Nanobody design against a Chitinophaga DUF4907 domain-containing protein

Target sequence: MIKITKQRVFMIAGLLLLATILFQGWQRQQSAPAKMAVTGNIRLEPYAIGAGWGYRVYVNDRRFINQDQVPALSGKHVFANRDEAMRVGNLVVEKIRHQELPYVTIAELQALQVSAAVKE

Starting nanobody (both chains numbered sequentially, without an antibody numbering scheme): QVQLQESGGGLVQAGGSLRLSCAASGSISNMLAVDWDRQAPGKQRELVATITFNGSIYYADSVKGRFTISRDNAKNTVYLQMNSLKPEDTAVYYCNALSFGKHRVLANYWGQGTQVTVSS

The predicted pose of the binder on its target:
């Protein structure tokens, strides 16, 4: 038969109290908004600017990128049409989804047939 | 793992200036974005300013023309220069990074916040 002395009851109660305090502290940390991972809801939209186009990228409904010029080129070049802007924007989004910094190179602009990047 | 520490808050009279600093444990040039948010008592957290991986900048309308975000890659620090402060700017200011963390999961990482109090 198991006999529980007053001292063992006191120790068990103390351990349960400590465990409760630690669990409540752990639970408060789990409910804190800081350090919460963002699921990566990514949205891409085109927009008209001047005589051409740009694109915007949002992550979790916060504006991340507002691209009003063709990237990687010297000078101020807008995208000639909506389709060019969207082709480059989709590349940017796909890079983010593949966990890369979404730099765009001149070679990529040429491969996507962005008119400002194609030499005559 | 990204960790952020804010500093530079305090008490200032209306019309005054403060410069907040956000020191990062990871390279800020490898983060998709570093933001400043603020939260006043009883209000929702709002985005104040953003600087992205390639140096693009965005401001909330309420601070445009008064606040300037910048980064110093050598000191691995993002700054928020706040000029022409108003009592309405009173809040806890948080920096946060949109970055790939452990296991390359896209997430927002928050600092602990710094109090800014603007007296009339």
């Amino acid at each position: 038969m198991i006999k529980i002395t007053k001292q063992r009851v006191f120790m068990i109660a103390g351990l349960l109290l400590l465990a409760t305090i630690l669990f409540q502290g752990w639970q408060r940390q789990q409910s804190a908004p800081a350090k919460m991972a963002v699921t990566g809801n990514i949205r891409l939209e085109p927009y008209a600017i001047g005589a051409g186009w740009g694109y915007r990228v949002y992550v979790n409904d916060r504006r991340f990128i507002n691209q009003d010029q063709v990237p990687a080129l010297s000078g101020k070049h807008v995208f000639a049409n909506r389709d060019e802007a969207m082709r480059v924007g989709n590349l940017v989004v796909e890079k983010i989804r593949h966990q890369e910094l979404p730099y765009v190179t001149i070679a990529e602009l040429q491969a996507l047939q962005v008119s400002a990047a194609v030499k005559e | 793992q990204v960790q952020l520490q804010e500093s530079g808050g305090g008490l200032v009279q209306a019309g005054g200036s403060l410069r907040l600093s956000c020191a990062a444990s990871g390279s800020i040039s490898n983060m998709l974005a570093v933001d400043w948010d603020r939260q006043a008592p009883g209000k929702q957290r709002e985005l104040v300013a953003t600087i992205t991986f390639n140096g693009s900048i965005y401001y909330a309308d309420s601070v445009k023309g008064r606040f300037t975000i910048s980064r110093d890659n050598a000191k691995n620090t993002v700054y928020l220069q706040m000029n022409s402060l108003k009592p309405e700017d009173t809040a806890v200011y948080y920096c946060n990074a949109l970055s790939f963390g452990k296991h390359r999961v896209l997430a927002n990482y928050w600092g602990q916040g710094t109090q800014v109090t603007v007296s009339s």

Every structure and binding effect described here was predicted by computation rather than measured.

Round 1. F53K/Y58L/L98F/F100W was expected to reduce affinity sharply. The variant could not be placed reliably on the target. In the parent, the best design so far, Phe53 of CDR2 lay against target Phe64, Leu101, Pro102 and Tyr103, a largely nonpolar patch that probably suited lysine poorly. The mutations also enlarged Leu98 and Phe100, two CDR3 contact residues, and replaced the peripheral Tyr58, so none could be blamed alone.

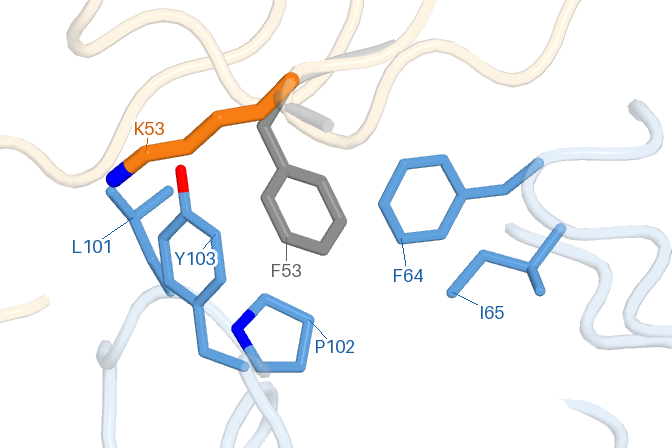
F53K overlaid on the parent's pose near target Phe64, Leu101, Pro102 and Tyr103, with the old side chain gray, the new one orange and the target blue. The close-ups each come from a single predicted structure, whose polar contacts are dashed; a bond that most other predictions lack is treated as absent in the text.

Round 2. N30Q/F53I/N96L made binding much less likely, by the model. No dependable pose emerged. Binder Asn30 and Asn96 had only grazed target Leu101 and Arg62, respectively, leaving Phe53 as the main contact altered. Isoleucine kept that position hydrophobic, but its branched shape may have been a poor substitute for a flat ring.

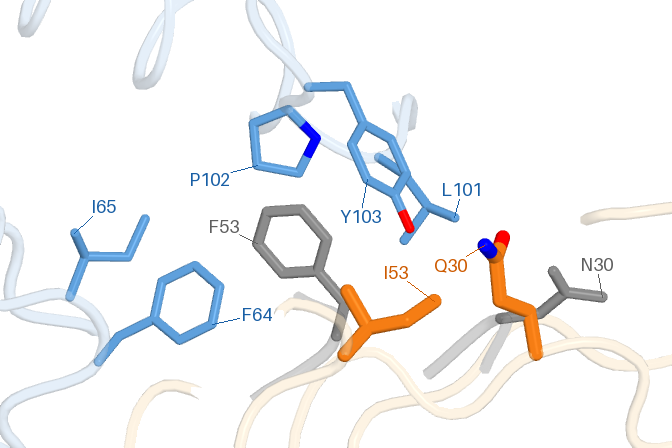
F53I and N30Q overlaid on the parent's pose, with target Phe64, Leu101 and Tyr103.

Round 3. With S29R/T52W/L98N/L106I, a large drop in affinity was predicted. The binder's position became uncertain. Its Leu98 had rested on target Val59 and Phe64, where a polar asparagine would give up water without an obvious hydrogen-bond partner. The other three positions had made only light contact, although arginine and tryptophan added considerable bulk.

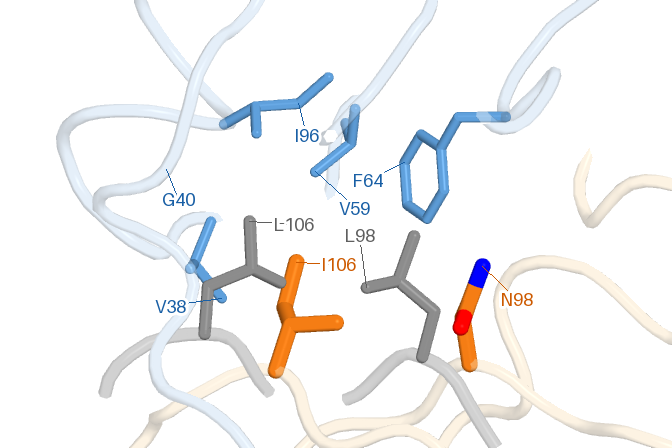
L106I and L98N, with target Val38, Val59, Phe64 and Ile96.

Round 4. L32Y/L98P left the nanobody far less likely to bind, by the model. Both leucines, one in CDR1 and one in CDR3, had met target Phe64, and no convincing complex formed without them. Tyrosine may have been too large beside target Leu101 and Pro102, while proline could have distorted the base of CDR3.

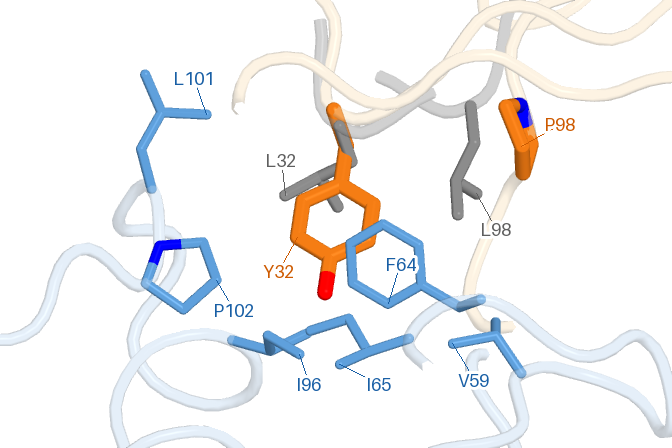
L32Y and L98P overlaid on the parent's pose, with target Val59, Phe64 and Pro102.

Round 5. G101T/L106V was expected to enhance affinity, and this variant became the parent. Binder Gly101 had lacked a steady contact, whereas Thr101 formed a backbone hydrogen bond to target Gln99. Val106 settled on target Val59, which the longer leucine had only brushed.

The pose also shifted. Binder Phe100 gained contact with target Glu100 and Leu101, and binder Asn108 paired its backbone with that of target Ala37. Binder Leu32 left target Leu101, and Arg104 loosened from target Gln99. Threonine may have steadied the loop, but the two mutations were not tested separately.

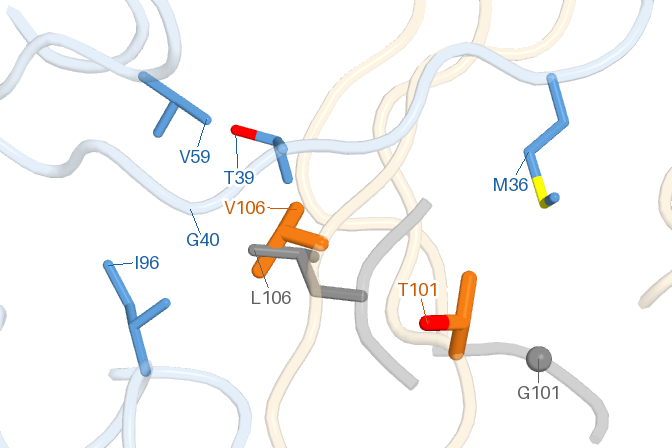
L106V and G101T, with target Thr39, Gly40, Val59 and Ile96.

Round 6. F100K/N108R/Y109F was predicted to reduce affinity greatly. The model found no trustworthy pose. Binder Phe100 had covered target Ile96, Gln99, Glu100 and Leu101, and lysine probably could not replace that broad packing, even with a glutamate nearby. Binder Arg108 may also have been repelled by target Arg62, while Y109F removed only a hydroxyl from a ring resting on target Met36.

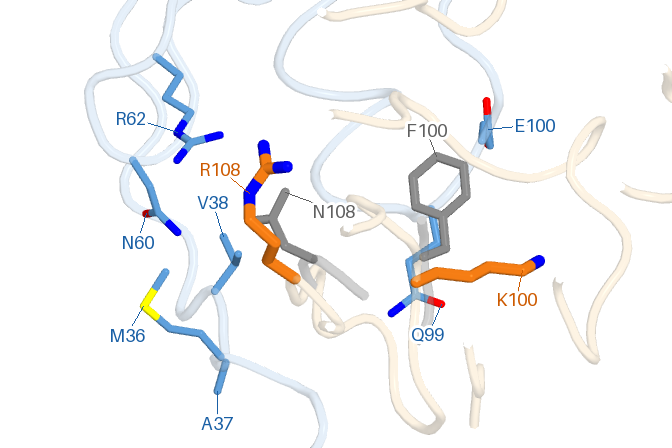
N108R and F100K, with target Ala37, Arg62, Gln99 and Glu100.

Round 7. For N30S/L32I/F53I, the model judged binding far less likely. It could not settle on an arrangement of the chains. Binder Asn30 had been marginal, but Leu32 and Phe53 had both pressed on target Phe64 and Pro102. Two isoleucines preserved the nonpolar character there, suggesting that shape mattered as well.

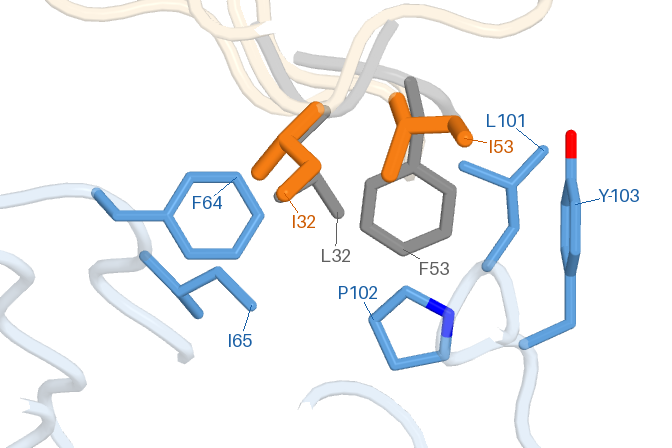
F53I and L32I overlaid on the parent's pose, with target Phe64, Pro102 and Tyr103.

Round 8. Y58V/F100V/A107S was expected to cost a great deal of affinity. The pose was again unreliable. Valine was probably too short to span the target surface from Ile96 to Leu101 as binder Phe100 had. Binder Tyr58, which in this parent touched target Ile65 and hydrogen-bonded to the Asn66 backbone, was lost too. Binder Ala107 had made little contact.

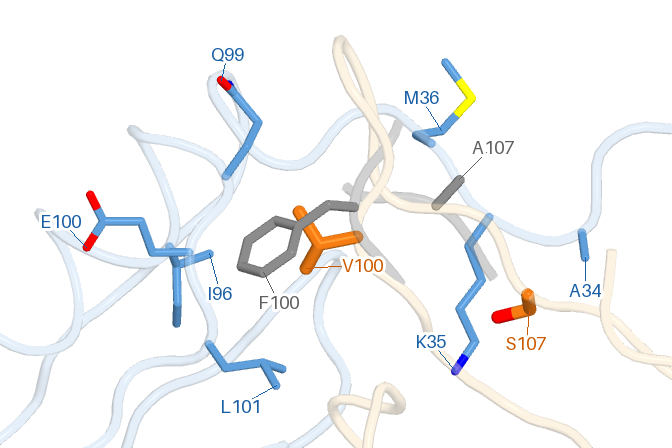
F100V and A107S, with target Met36, Ile96, Gln99 and Leu101.

Round 9. N54V/R104Q/V105Y/N108Y gave a much lower predicted chance of binding. No well-defined complex was obtained. In the parent, Asn54 had touched target Tyr103, Val105 had rested on target Thr39, Asn108 had bonded to the target's Ala37 backbone, and Arg104 had skimmed the end of a target helix. These contacts did not reveal which mutation did the damage.

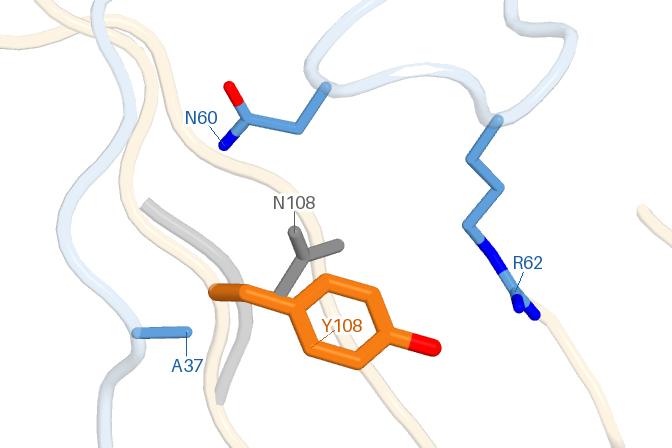
N108Y overlaid on the parent's pose, with target Ala37, Asn60 and Arg62.

Round 10. Affinity was expected to fall steeply with F53L/Y58Q. The variant had no credible placement. Leucine, like isoleucine, offered no aromatic face to target Phe64, Pro102 and Tyr103. That again pointed to the ring at binder position 53, though the simultaneous loss of Tyr58 from target Ile65 and Asn66 left the cause uncertain.

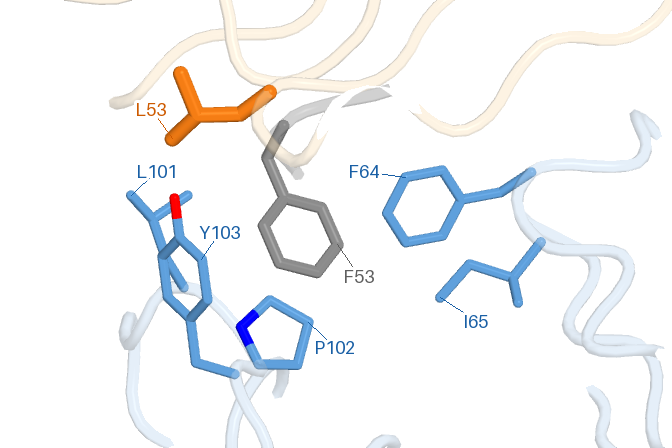
F53L overlaid on the parent's pose, with target Phe64, Leu101, Pro102 and Tyr103.

Round 11. F53Y/V105N/N108Y was more likely to bind, by the model, and was carried forward. Binder Tyr53 kept all the packing of the phenylalanine, added a hydrogen bond to the backbone of target Pro102, and made a backbone hydrogen bond to target Tyr103. Asn105 stayed on target Thr39, as valine had.

Binder Tyr108 paired its backbone with target Val38 instead of Ala37 and laid its ring against target Val59 and Arg62, so N108Y alone was unlikely to explain round 9. Binder Val106 gained a backbone pairing with target Gly40 and packed against target Gly40 and Ile42, while Tyr109 left target Met36. The fuller pairing of CDR3 with this target strand plausibly contributed alongside Tyr53.

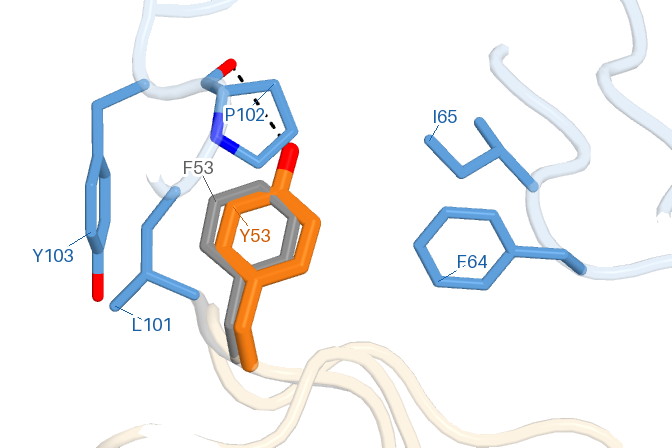
F53Y, with target Phe64, Leu101, Pro102 and Tyr103.

Round 12. N30S/M31L/N54L/Y58S was predicted to enhance affinity and became the next parent. Binder Leu54 packed on target Tyr103, which Asn54 had by then only grazed, plausibly giving that ring a better nonpolar partner. Binder positions 30 and 31 still just brushed target Leu101. Position 58 had no steady contact before or after, so its tyrosine was dispensable in this pose.

Elsewhere, binder Arg104 gained a salt bridge to target Glu94 and a backbone hydrogen bond to target Arg97, and framework Leu47 met target Arg62. The binder gave up the Tyr53 bond to target Tyr103 and the packing of Asn105 on target Thr39 and Tyr108 on target Arg62. No single mutation could take the credit.

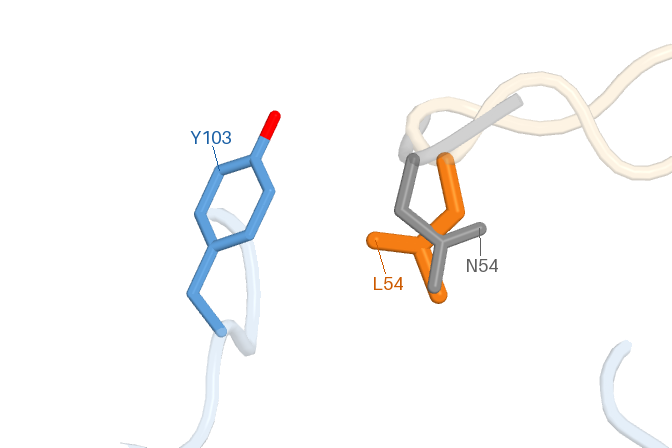
N54L, with target Tyr103.

Round 13. R104G/V106P was expected to reduce affinity substantially. A pose was still obtained, but binder Gly104 lost the salt bridge to target Glu94 and the contacts with target Arg97. Pro106 retained the backbone bond to target Gly40 and the packing on Ile42 and Val59, and reached target Ile96, making the missing arginine the likelier cause. Binder Tyr108 regained target Arg62, but Leu47 lost it, Leu32 left target Ile96, and Thr101 lost its bond to target Gln99.

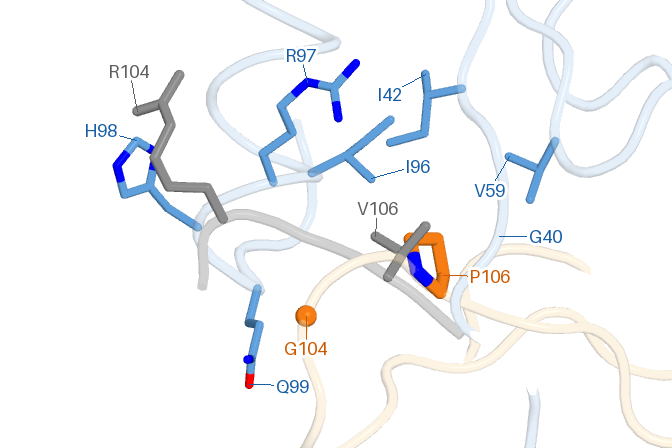
V106P and R104G, with target Gly40, Ile42, Val59 and Arg97.

Round 14. The model rated T52R/N105L as much less likely to bind. It produced no reliable complex. Binder Thr52 had sat against target Phe64, where a long, charged arginine may not have fitted, particularly with target Arg63 nearby. Binder Asn105 had only skirted target Thr39, Gly40 and Arg97, so its contacts explained little.

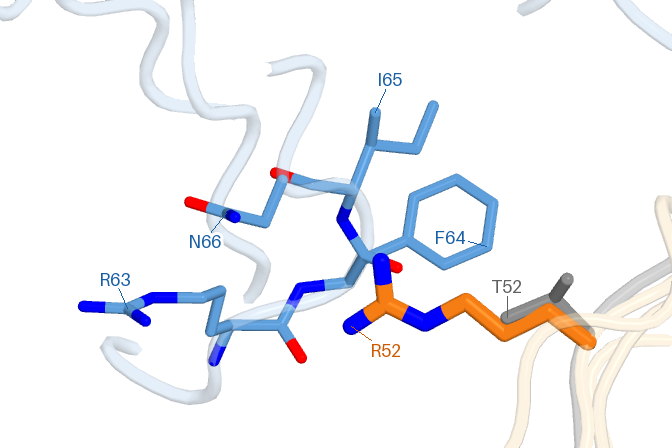
T52R overlaid on the parent's pose, with target Arg63, Phe64 and Ile65.

Round 15. L32W/A33M/F100L/K102N brought a large expected loss of affinity. The binding geometry was unresolved. Binder Leu32 and Ala33 had both adjoined target Phe64, and enlarging them together probably crowded it. F100L also removed the ring covering target Ile96 and Leu101, whereas binder Lys102 had scarcely reached target Gln99.

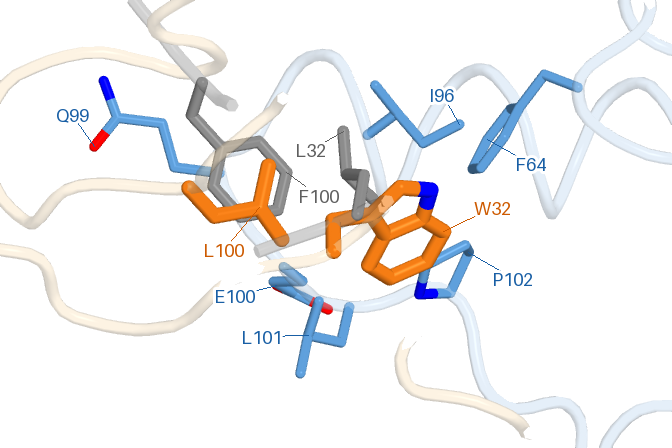
L32W and F100L overlaid on the parent's pose, with target Phe64, Ile96 and Leu101.

Round 16. L31R/L32K/T101G made the nanobody far less likely to bind, by the model. No pose could be assigned with confidence. Lysine put a charge where binder Leu32 had nestled among target Phe64, Ile96, Leu101 and Pro102, a probable mismatch, and arginine added another next door. Restoring glycine may also have loosened the CDR3 backbone that had bonded to target Gln99.

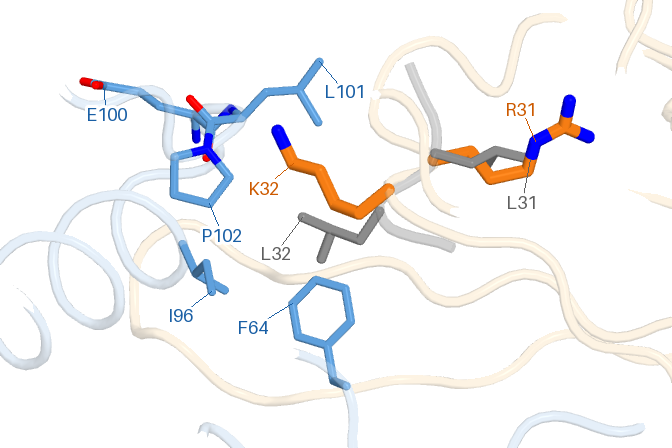
L32K and L31R overlaid on the parent's pose, with target Phe64, Ile96 and Leu101.

The best design came from round 12 and carried N30S/M31L/F53Y/N54L/Y58S/G101T/V105N/L106V/N108Y. It had a confidently modelled interface and was predicted to be far more likely to bind than the starting nanobody.

Final sequence: QVQLQESGGGLVQAGGSLRLSCAASGSISSLLAVDWDRQAPGKQRELVATITYLGSISYADSVKGRFTISRDNAKNTVYLQMNSLKPEDTAVYYCNALSFTKHRNVAYYWGQGTQVTVSS

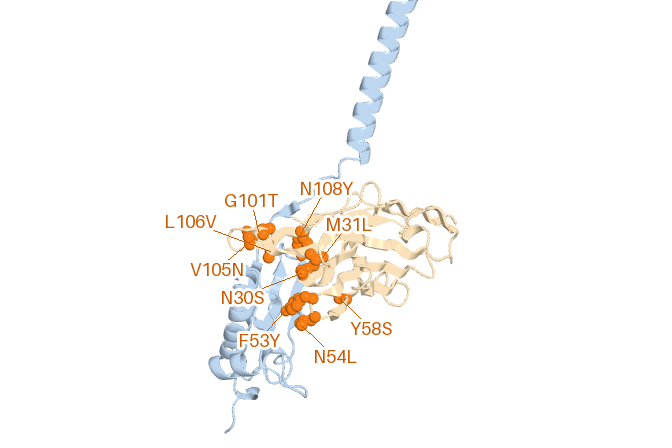
The whole final complex, with the target pale blue, the binder pale orange and side chains differing from the start as orange spheres.

The predictions favored close nonpolar packing on the target patch formed by Phe64, Ile96, Leu101, Pro102 and Tyr103. On the binder, that meant aromatic rings at 53 and 100, leucines at 32, 54 and 98, and small residues at 33 and 52. Tyrosine at 53 also supplied a hydrogen bond. Along the target stretch from Met36 to Gly40, the favored design paired backbones through binder Val106, Tyr108 and Trp110, with the first two also covering target Val59. Its polar anchors were binder Arg104 at target Glu94, Thr101 at target Gln99, and Asp35 and Asp37 at target Arg62, although these aspartates were never varied.

The predictions disfavored variants that put charge into the nonpolar patch, added bulk beside target Phe64, replaced the ring at binder 53 or 100 with an aliphatic side chain, or removed binder Leu32, Leu98 or Arg104. Because every round combined mutations, these preferences remained inferences from recurring patterns and contacts.